User: Which surface does this nanobody cover on its target, a bacterial Phage-Barnase-EndoU-ColicinE5/D-RelE-like nuclease domain-containing protein?

Target: MGAGNSRLYKNTKGALKPEHLMDELRQSGVKFNEEDVVMITKTKKKRLVWLEKGNETKGLKHIIDGHEKDFKNKFGVSKENIPSAIKDIFENGTEISSKRKNNGLEQVYLYKGEYIVITGVGTNGFIVSVYPGGGSR

Starting nanobody: QLQLVESGGGLVQAGGSLRLSCTASGSTSFMGWFRQGPGKEREFVAYILVRRGSIYYADSVKGRFTISRDNAKNTLYLQMNSLKSEDTAVYYCAAQSLSNPNELVWGKGTRVTVSS

Advisor: The site consists mainly of strands and loops, including the end of the target chain, though the starting nanobody has no reliable placement there. All structures and binding changes here are computed predictions, not laboratory measurements. Numbering runs sequentially along each chain, without an antibody scheme.

User: Does predicted binding rise after Glu103Asp in the binder? Without a settled starting pose, Glu103 has no contacts to assign.

Advisor: Yes, it rises, and this variant becomes the current lead. Asp103 makes no lasting contact with the target, so the contacts don't explain why the shorter acid helps.

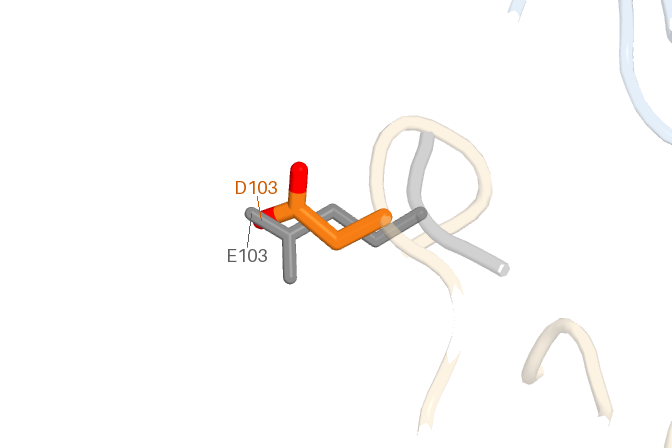
Glu103Asp is shown with the old side chain gray and the new one orange; target residues, blue in close-ups, are too distant to appear. The close-ups each come from a single predicted structure, whose polar contacts are dashed; the text goes by what most predictions agree on, which may be fewer bonds.

User: How is binding affected by Phe30Trp with Tyr47Gly? Phe30 rests on target Ile96 and Leu110, and Tyr47 on target Ile96 and Ile116.

Advisor: Positively, in the prediction, and both are carried forward. Trp30 keeps the old contacts and adds packing and a hydrogen bond to target Tyr115, which Gly47's backbone also bonds. The binder shifts: its Phe44 reaches target Ile96, and its Leu49 trades target Ile116 for Gly113 and Tyr115. Binder Ser29 leaves target Gly113, and binder Arg51 loses a salt bridge to target Glu114. Removing one ring and enlarging another may make a better seat for Tyr115, but neither substitution can be credited alone.

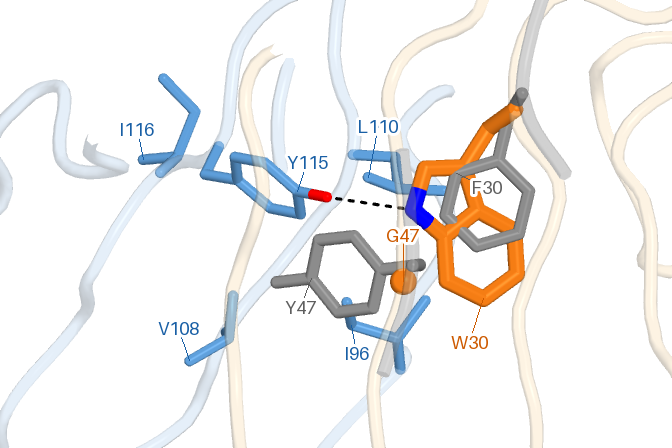
Phe30Trp and Tyr47Gly appear with target Ile96, Val108, Leu110, Tyr115 and Ile116.

User: Binder Asn102 has backbone hydrogen bonds to target Lys44 and Thr94. Would binding suffer with Asn102Leu?

Advisor: Yes, it is predicted to suffer, so Asn102 stays. Leucine only grazes those two residues, and the pose moves. Binder Trp30 and Gly47 lose their hold on target Tyr115, although binder Arg52 gains a hydrogen bond to it. A nonpolar side chain may favor a loop shape that positions the backbone poorly.

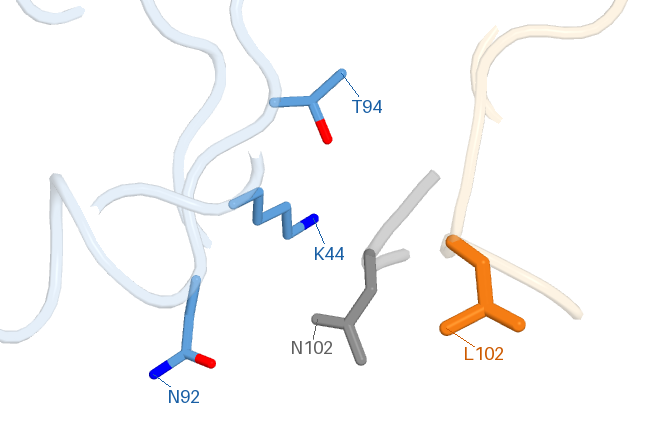
Asn102Leu appears with target Lys44, Asn92 and Thr94.

User: Binder Gln96 hydrogen-bonds to target Thr94. True or false: with Gln96Met, predicted binding falls below that of the current lead.

Advisor: True, it is expected to bind less well, and the substitution is dropped. Methionine lies against target Leu110 instead. Binder Ser29 and Arg52 pick up contacts, but Trp30 and Gly47 again let go of target Tyr115, which may cost more than the new packing returns.

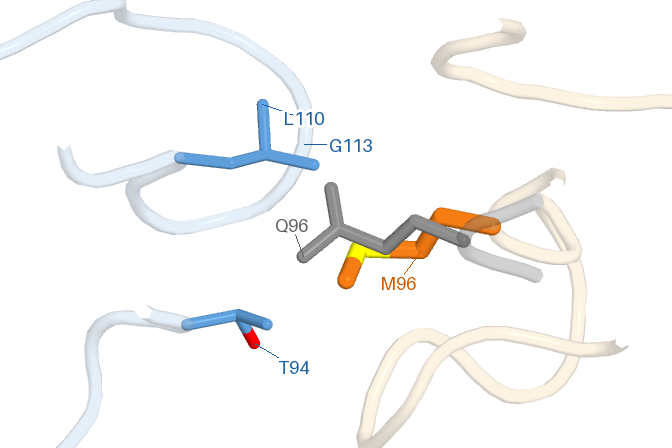
Gln96Met appears with target Thr94, Leu110 and Gly113.

User: Binder Tyr56 lies against target Val108, Tyr115 and Gly134. Is Tyr56Leu a gain, a loss or neutral for binding?

Advisor: A predicted gain, so Leu56 joins the current lead. It keeps the contacts with Val108 and Tyr115 and gives up Gly134. A compact, nonpolar side chain probably fits this hydrophobic patch better than a long ring tipped with a hydroxyl.

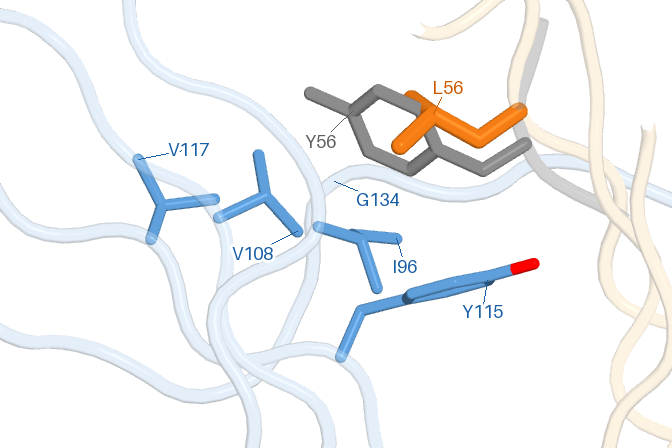
Tyr56Leu appears with target Ile96, Val108, Tyr115, Val117 and Gly134.

User: Does Ile55Thr improve binding? Ile55 shares a backbone-to-backbone hydrogen bond with target Ser136.

Advisor: No, the prediction is roughly neutral, and Ile55 stays. Threonine keeps that bond and adds one from its side chain to the Ser136 backbone. The new bond may only repay the cost of taking the hydroxyl out of water.

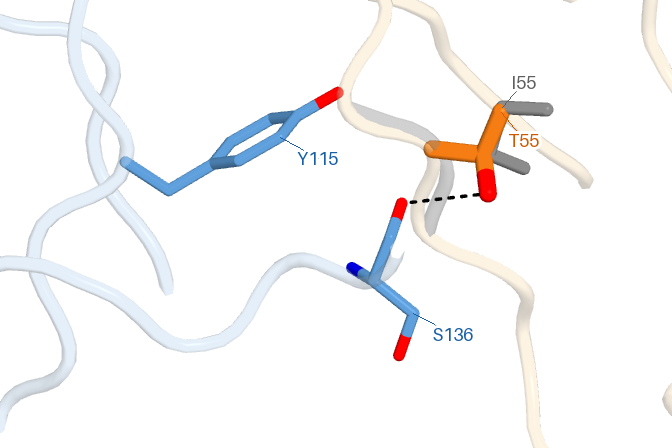
Ile55Thr appears with target Tyr115 and Ser136.

User: The backbone of binder Ile48 hydrogen-bonds to target Tyr115. Determine whether binding rises after Ile48Met.

Advisor: No, computed binding stays flat, and the current lead stands. Methionine makes the same bond, presumably because a backbone contact depends little on which of these side chains is attached.

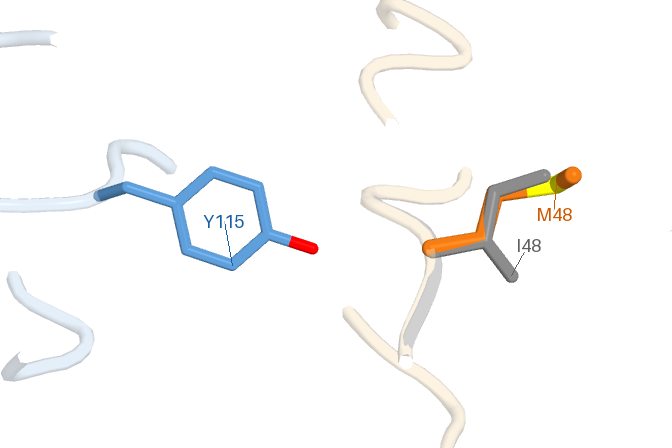
Ile48Met appears beside target Tyr115.

User: How is binding affected by Trp30Tyr with Ile48Tyr? Trp30 touches target Ile96, Leu110 and Tyr115, and both it and Ile48's backbone hydrogen-bond to Tyr115.

Advisor: Negatively, by prediction, so neither is kept. Tyr48 preserves the backbone bond. Tyr30 still touches Leu110 and Tyr115 but loses Ile96 and the hydrogen bond, while binder Arg52 stops packing against target Glu114. The smaller ring probably spans the patch less well, though Tyr48 could share the blame.

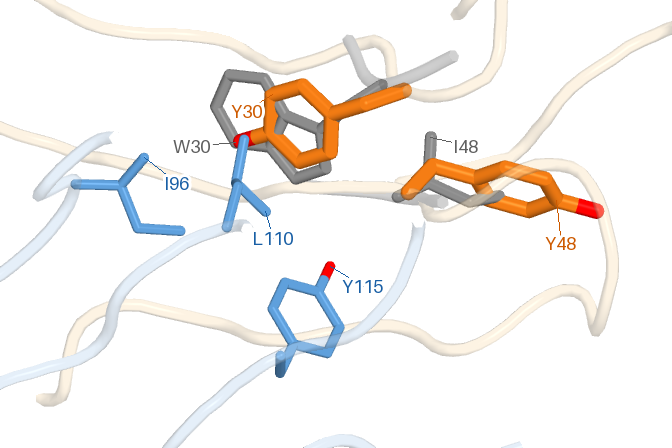
Trp30Tyr and Ile48Tyr appear with target Ile96, Leu110 and Tyr115.

User: Would binding suffer with Arg52Asp and Gln96Leu together? Arg52 packs and forms a salt bridge with target Glu114, sits near the like charge of target Lys74, and bonds through its backbone to target Arg137. Gln96 hydrogen-bonds to target Thr94.

Advisor: Yes, predicted binding suffers badly, and both are discarded. The variant has no dependable pose from which to read contacts. Aspartate might repel Glu114, and leucine removes a polar group near Thr94, but their effects can't be separated.

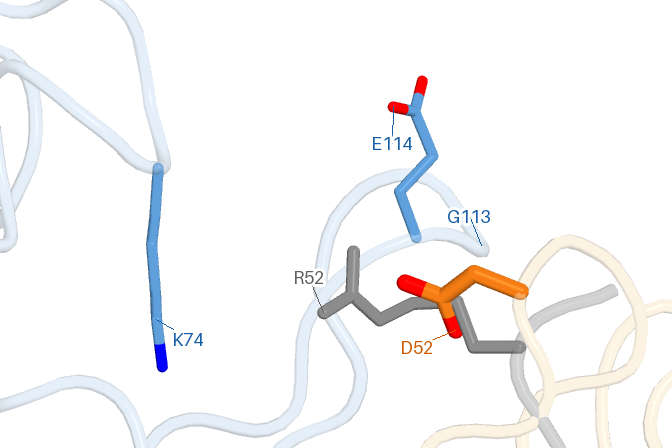
Arg52Asp appears with target Lys74, Gly113 and Glu114.

User: Binder Gly47 and Ser54 both make backbone hydrogen bonds to target Tyr115, and Ser54 also leans on it. True or false: Gly47Arg with Ser54Asn binds less well than the current lead.

Advisor: True, far less well in the prediction, so the current lead is unchanged. The binder can no longer be placed reliably. Arginine may crowd the space that glycine leaves, or asparagine may disturb the fit around Tyr115.

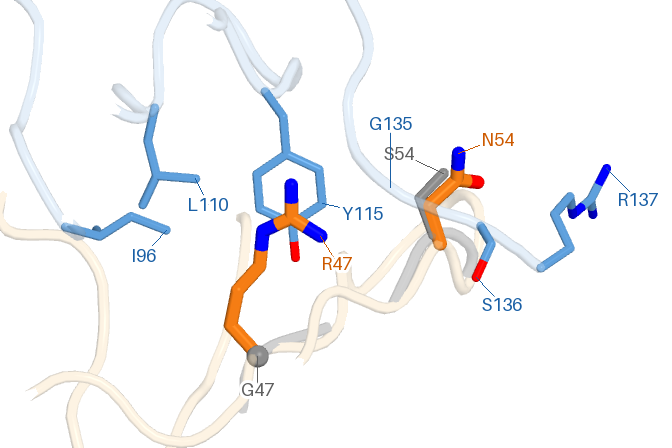
Gly47Arg and Ser54Asn are laid onto the earlier design's pose, with target Ile96, Leu110, Tyr115 and Gly135 to Arg137.

User: Binder Leu49 contacts target Gly113, Glu114 and Tyr115. Label Leu49Ile as a gain, a loss or neutral.

Advisor: Neutral, as modelled, and Leu49 remains. Isoleucine holds Glu114 and Tyr115 but not Gly113, which suggests that the glycine contact adds little.

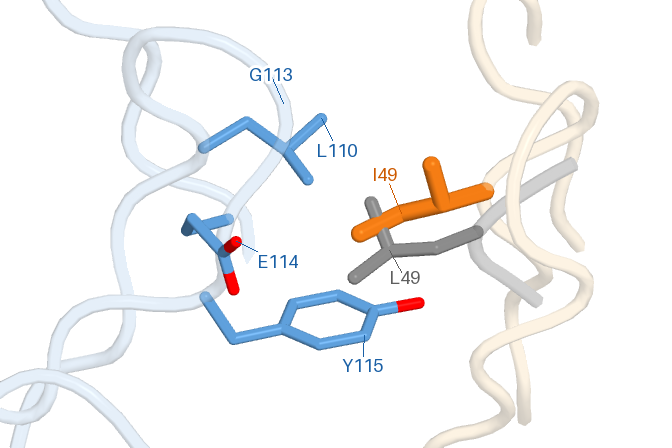
Leu49Ile appears with target Leu110, Gly113, Glu114 and Tyr115.

User: Does Ile55Val improve binding, given Ile55's backbone pairing with target Ser136?

Advisor: No, predicted binding is about level, so isoleucine is retained. Valine keeps the pairing. Together with the threonine variant, this suggests that the backbone does the work here, at least among these beta-branched residues.

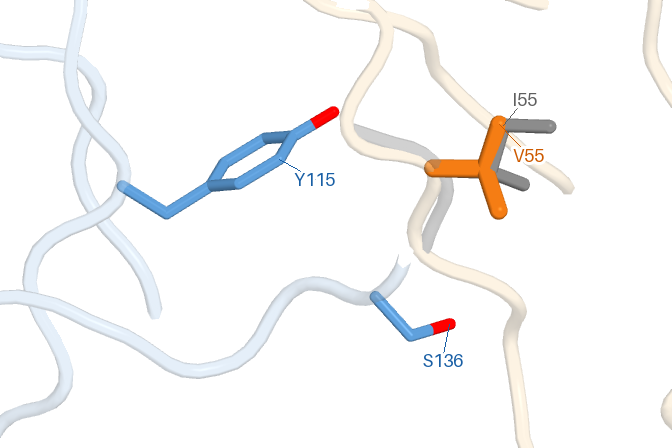
Ile55Val appears with target Tyr115 and Ser136.

User: Determine whether binding rises after Gln96Asn with Asn102Glu. Gln96 hydrogen-bonds to target Thr94, and Asn102's backbone to target Lys44 and Thr94.

Advisor: No, it is predicted to stay flat, and neither is adopted. Asn96 loses the Thr94 bond and just brushes target Leu110. Glu102 keeps both backbone bonds and adds packing against target Asn92. Either Gln96's bond is dispensable or the glutamate makes up for it.

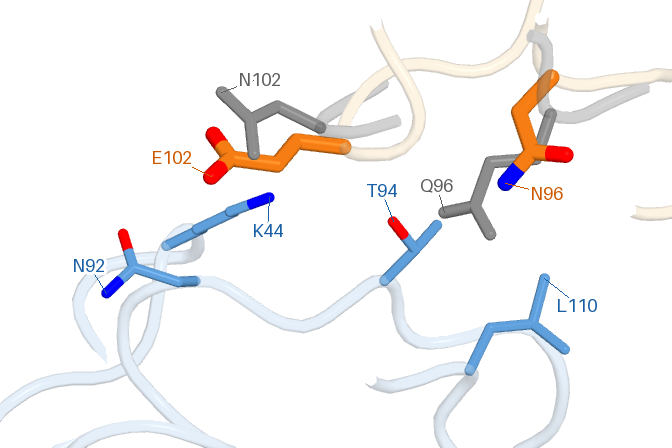
Gln96Asn and Asn102Glu appear with target Lys44, Asn92, Thr94 and Leu110.

User: Binder Leu104 sits against target Thr94. How is binding affected by Leu104Arg?

Advisor: Very negatively, according to the prediction, so Leu104 stays. No trustworthy pose remains. A long, charged side chain is probably hard to accommodate where leucine packs.

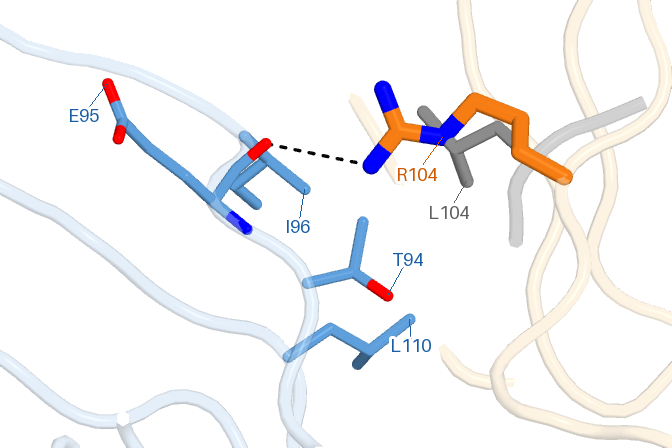
Leu104Arg appears with target Thr94, Glu95, Ile96 and Leu110.

User: If Leu104Gln is made at that same contact with target Thr94, does binding suffer?

Advisor: Yes, the computed loss is large, and leucine is kept. Glutamine only skims target Thr94 and Leu110, and binder Asn102 loses its backbone bond to Thr94. Since an uncharged polar residue also fares badly, the position seems to need hydrophobic packing, which may steady the neighboring loop.

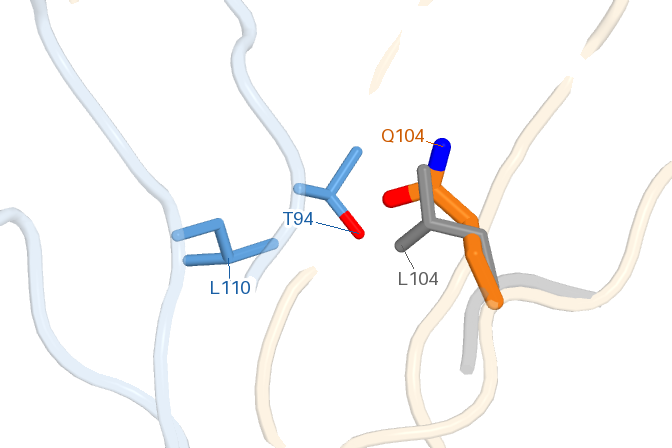
Leu104Gln appears with target Thr94 and Leu110, the old binder laid onto the new pose.

User: Binder Gly53 lightly brushes target Ser136 and Arg137, while binder Leu56 rests on target Val108 and Tyr115. True or false: Gly53Gln with Leu56Ser falls short of the current lead.

Advisor: True, predicted binding is much weaker, and both are set aside. The model finds no convincing placement. Serine likely forfeits the hydrophobic packing, and glutamine may strain a turn that suits glycine; either could be responsible.

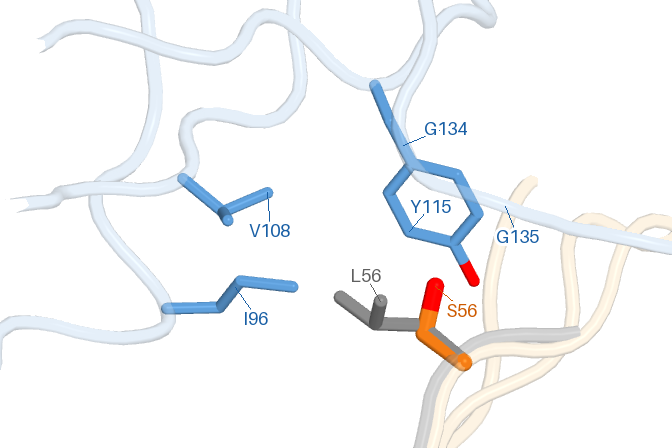
Leu56Ser is laid onto the earlier design's pose, with target Ile96, Val108, Tyr115, Gly134 and Gly135.

User: Is Arg52His a gain, a loss or neutral? Arg52 has its packing and salt bridge with target Glu114 and its backbone bond to target Arg137, with target Lys74 nearby.

Advisor: Neutral in the prediction, so Arg52 stays. Histidine replaces those contacts with a hydrogen bond to Glu114. The salt bridge therefore seems optional, perhaps because losing the positive charge also eases repulsion from Lys74.

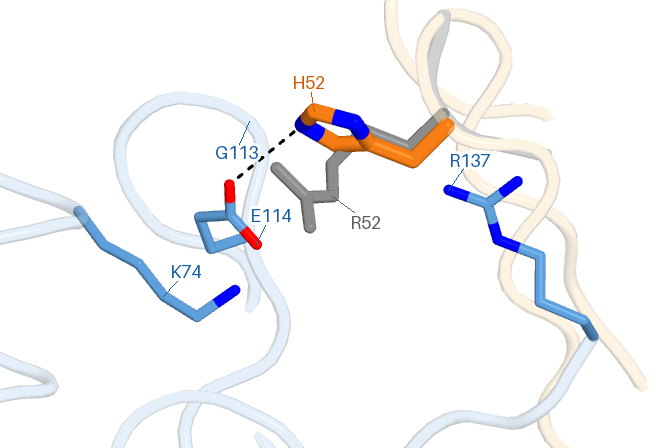
Arg52His appears with target Lys74, Gly113, Glu114 and Arg137.

User: Which design is best overall?

Advisor: The one carrying Phe30Trp, Tyr47Gly, Tyr56Leu and Glu103Asp. It is predicted to bind far better than the start, with a confidently modelled interface.

Final nanobody: QLQLVESGGGLVQAGGSLRLSCTASGSTSWMGWFRQGPGKEREFVAGILVRRGSILYADSVKGRFTISRDNAKNTLYLQMNSLKSEDTAVYYCAAQSLSNPNDLVWGKGTRVTVSS

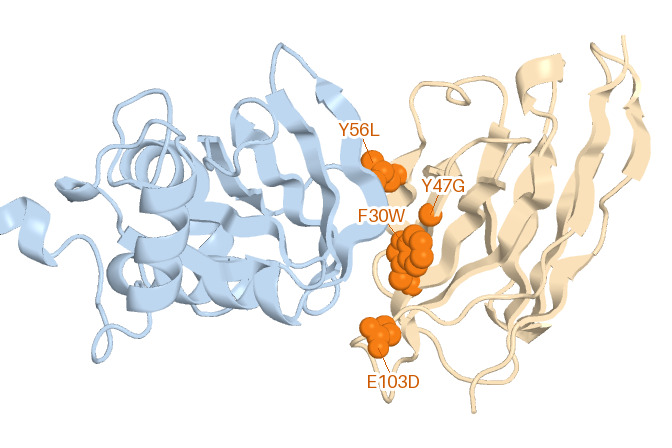
The whole final complex shows the target in pale blue and the binder in pale orange, with side chains that differ from the start as orange spheres.

User: What does this target want from a binder?

Advisor: The predictions favor surrounding target Tyr115 and covering the hydrophobic patch of Ile96, Val108 and Leu110 beside it. On the binder, that means a broad, hydrogen-bonding tryptophan at 30, leucine at 56, and leucine or isoleucine at 49. Binder Gly47, Ile48 and Ser54 offer their backbones to Tyr115, while Phe34 and Phe44 help cover target Ile96.

Around target Thr94, they favor hydrophobic leucine at binder position 104 and polar residues at 96 and 102. Arginine or histidine at binder position 52 suits target Glu114, and binder Asp59 forms a salt bridge with target Lys99. Binder positions 48 and 55 work through their backbones and tolerate similarly sized replacements. Binder Asp103 is preferred to glutamate, though no contact explains it.

The predictions argue against arginine or glutamine at binder position 104, nonpolar residues at 96 or 102, and changes that loosen the hold on target Tyr115. Tyrosine at binder position 30, bulk at 47, an acid at 52 and serine at 56 also look unfavorable, though that evidence comes only from paired substitutions.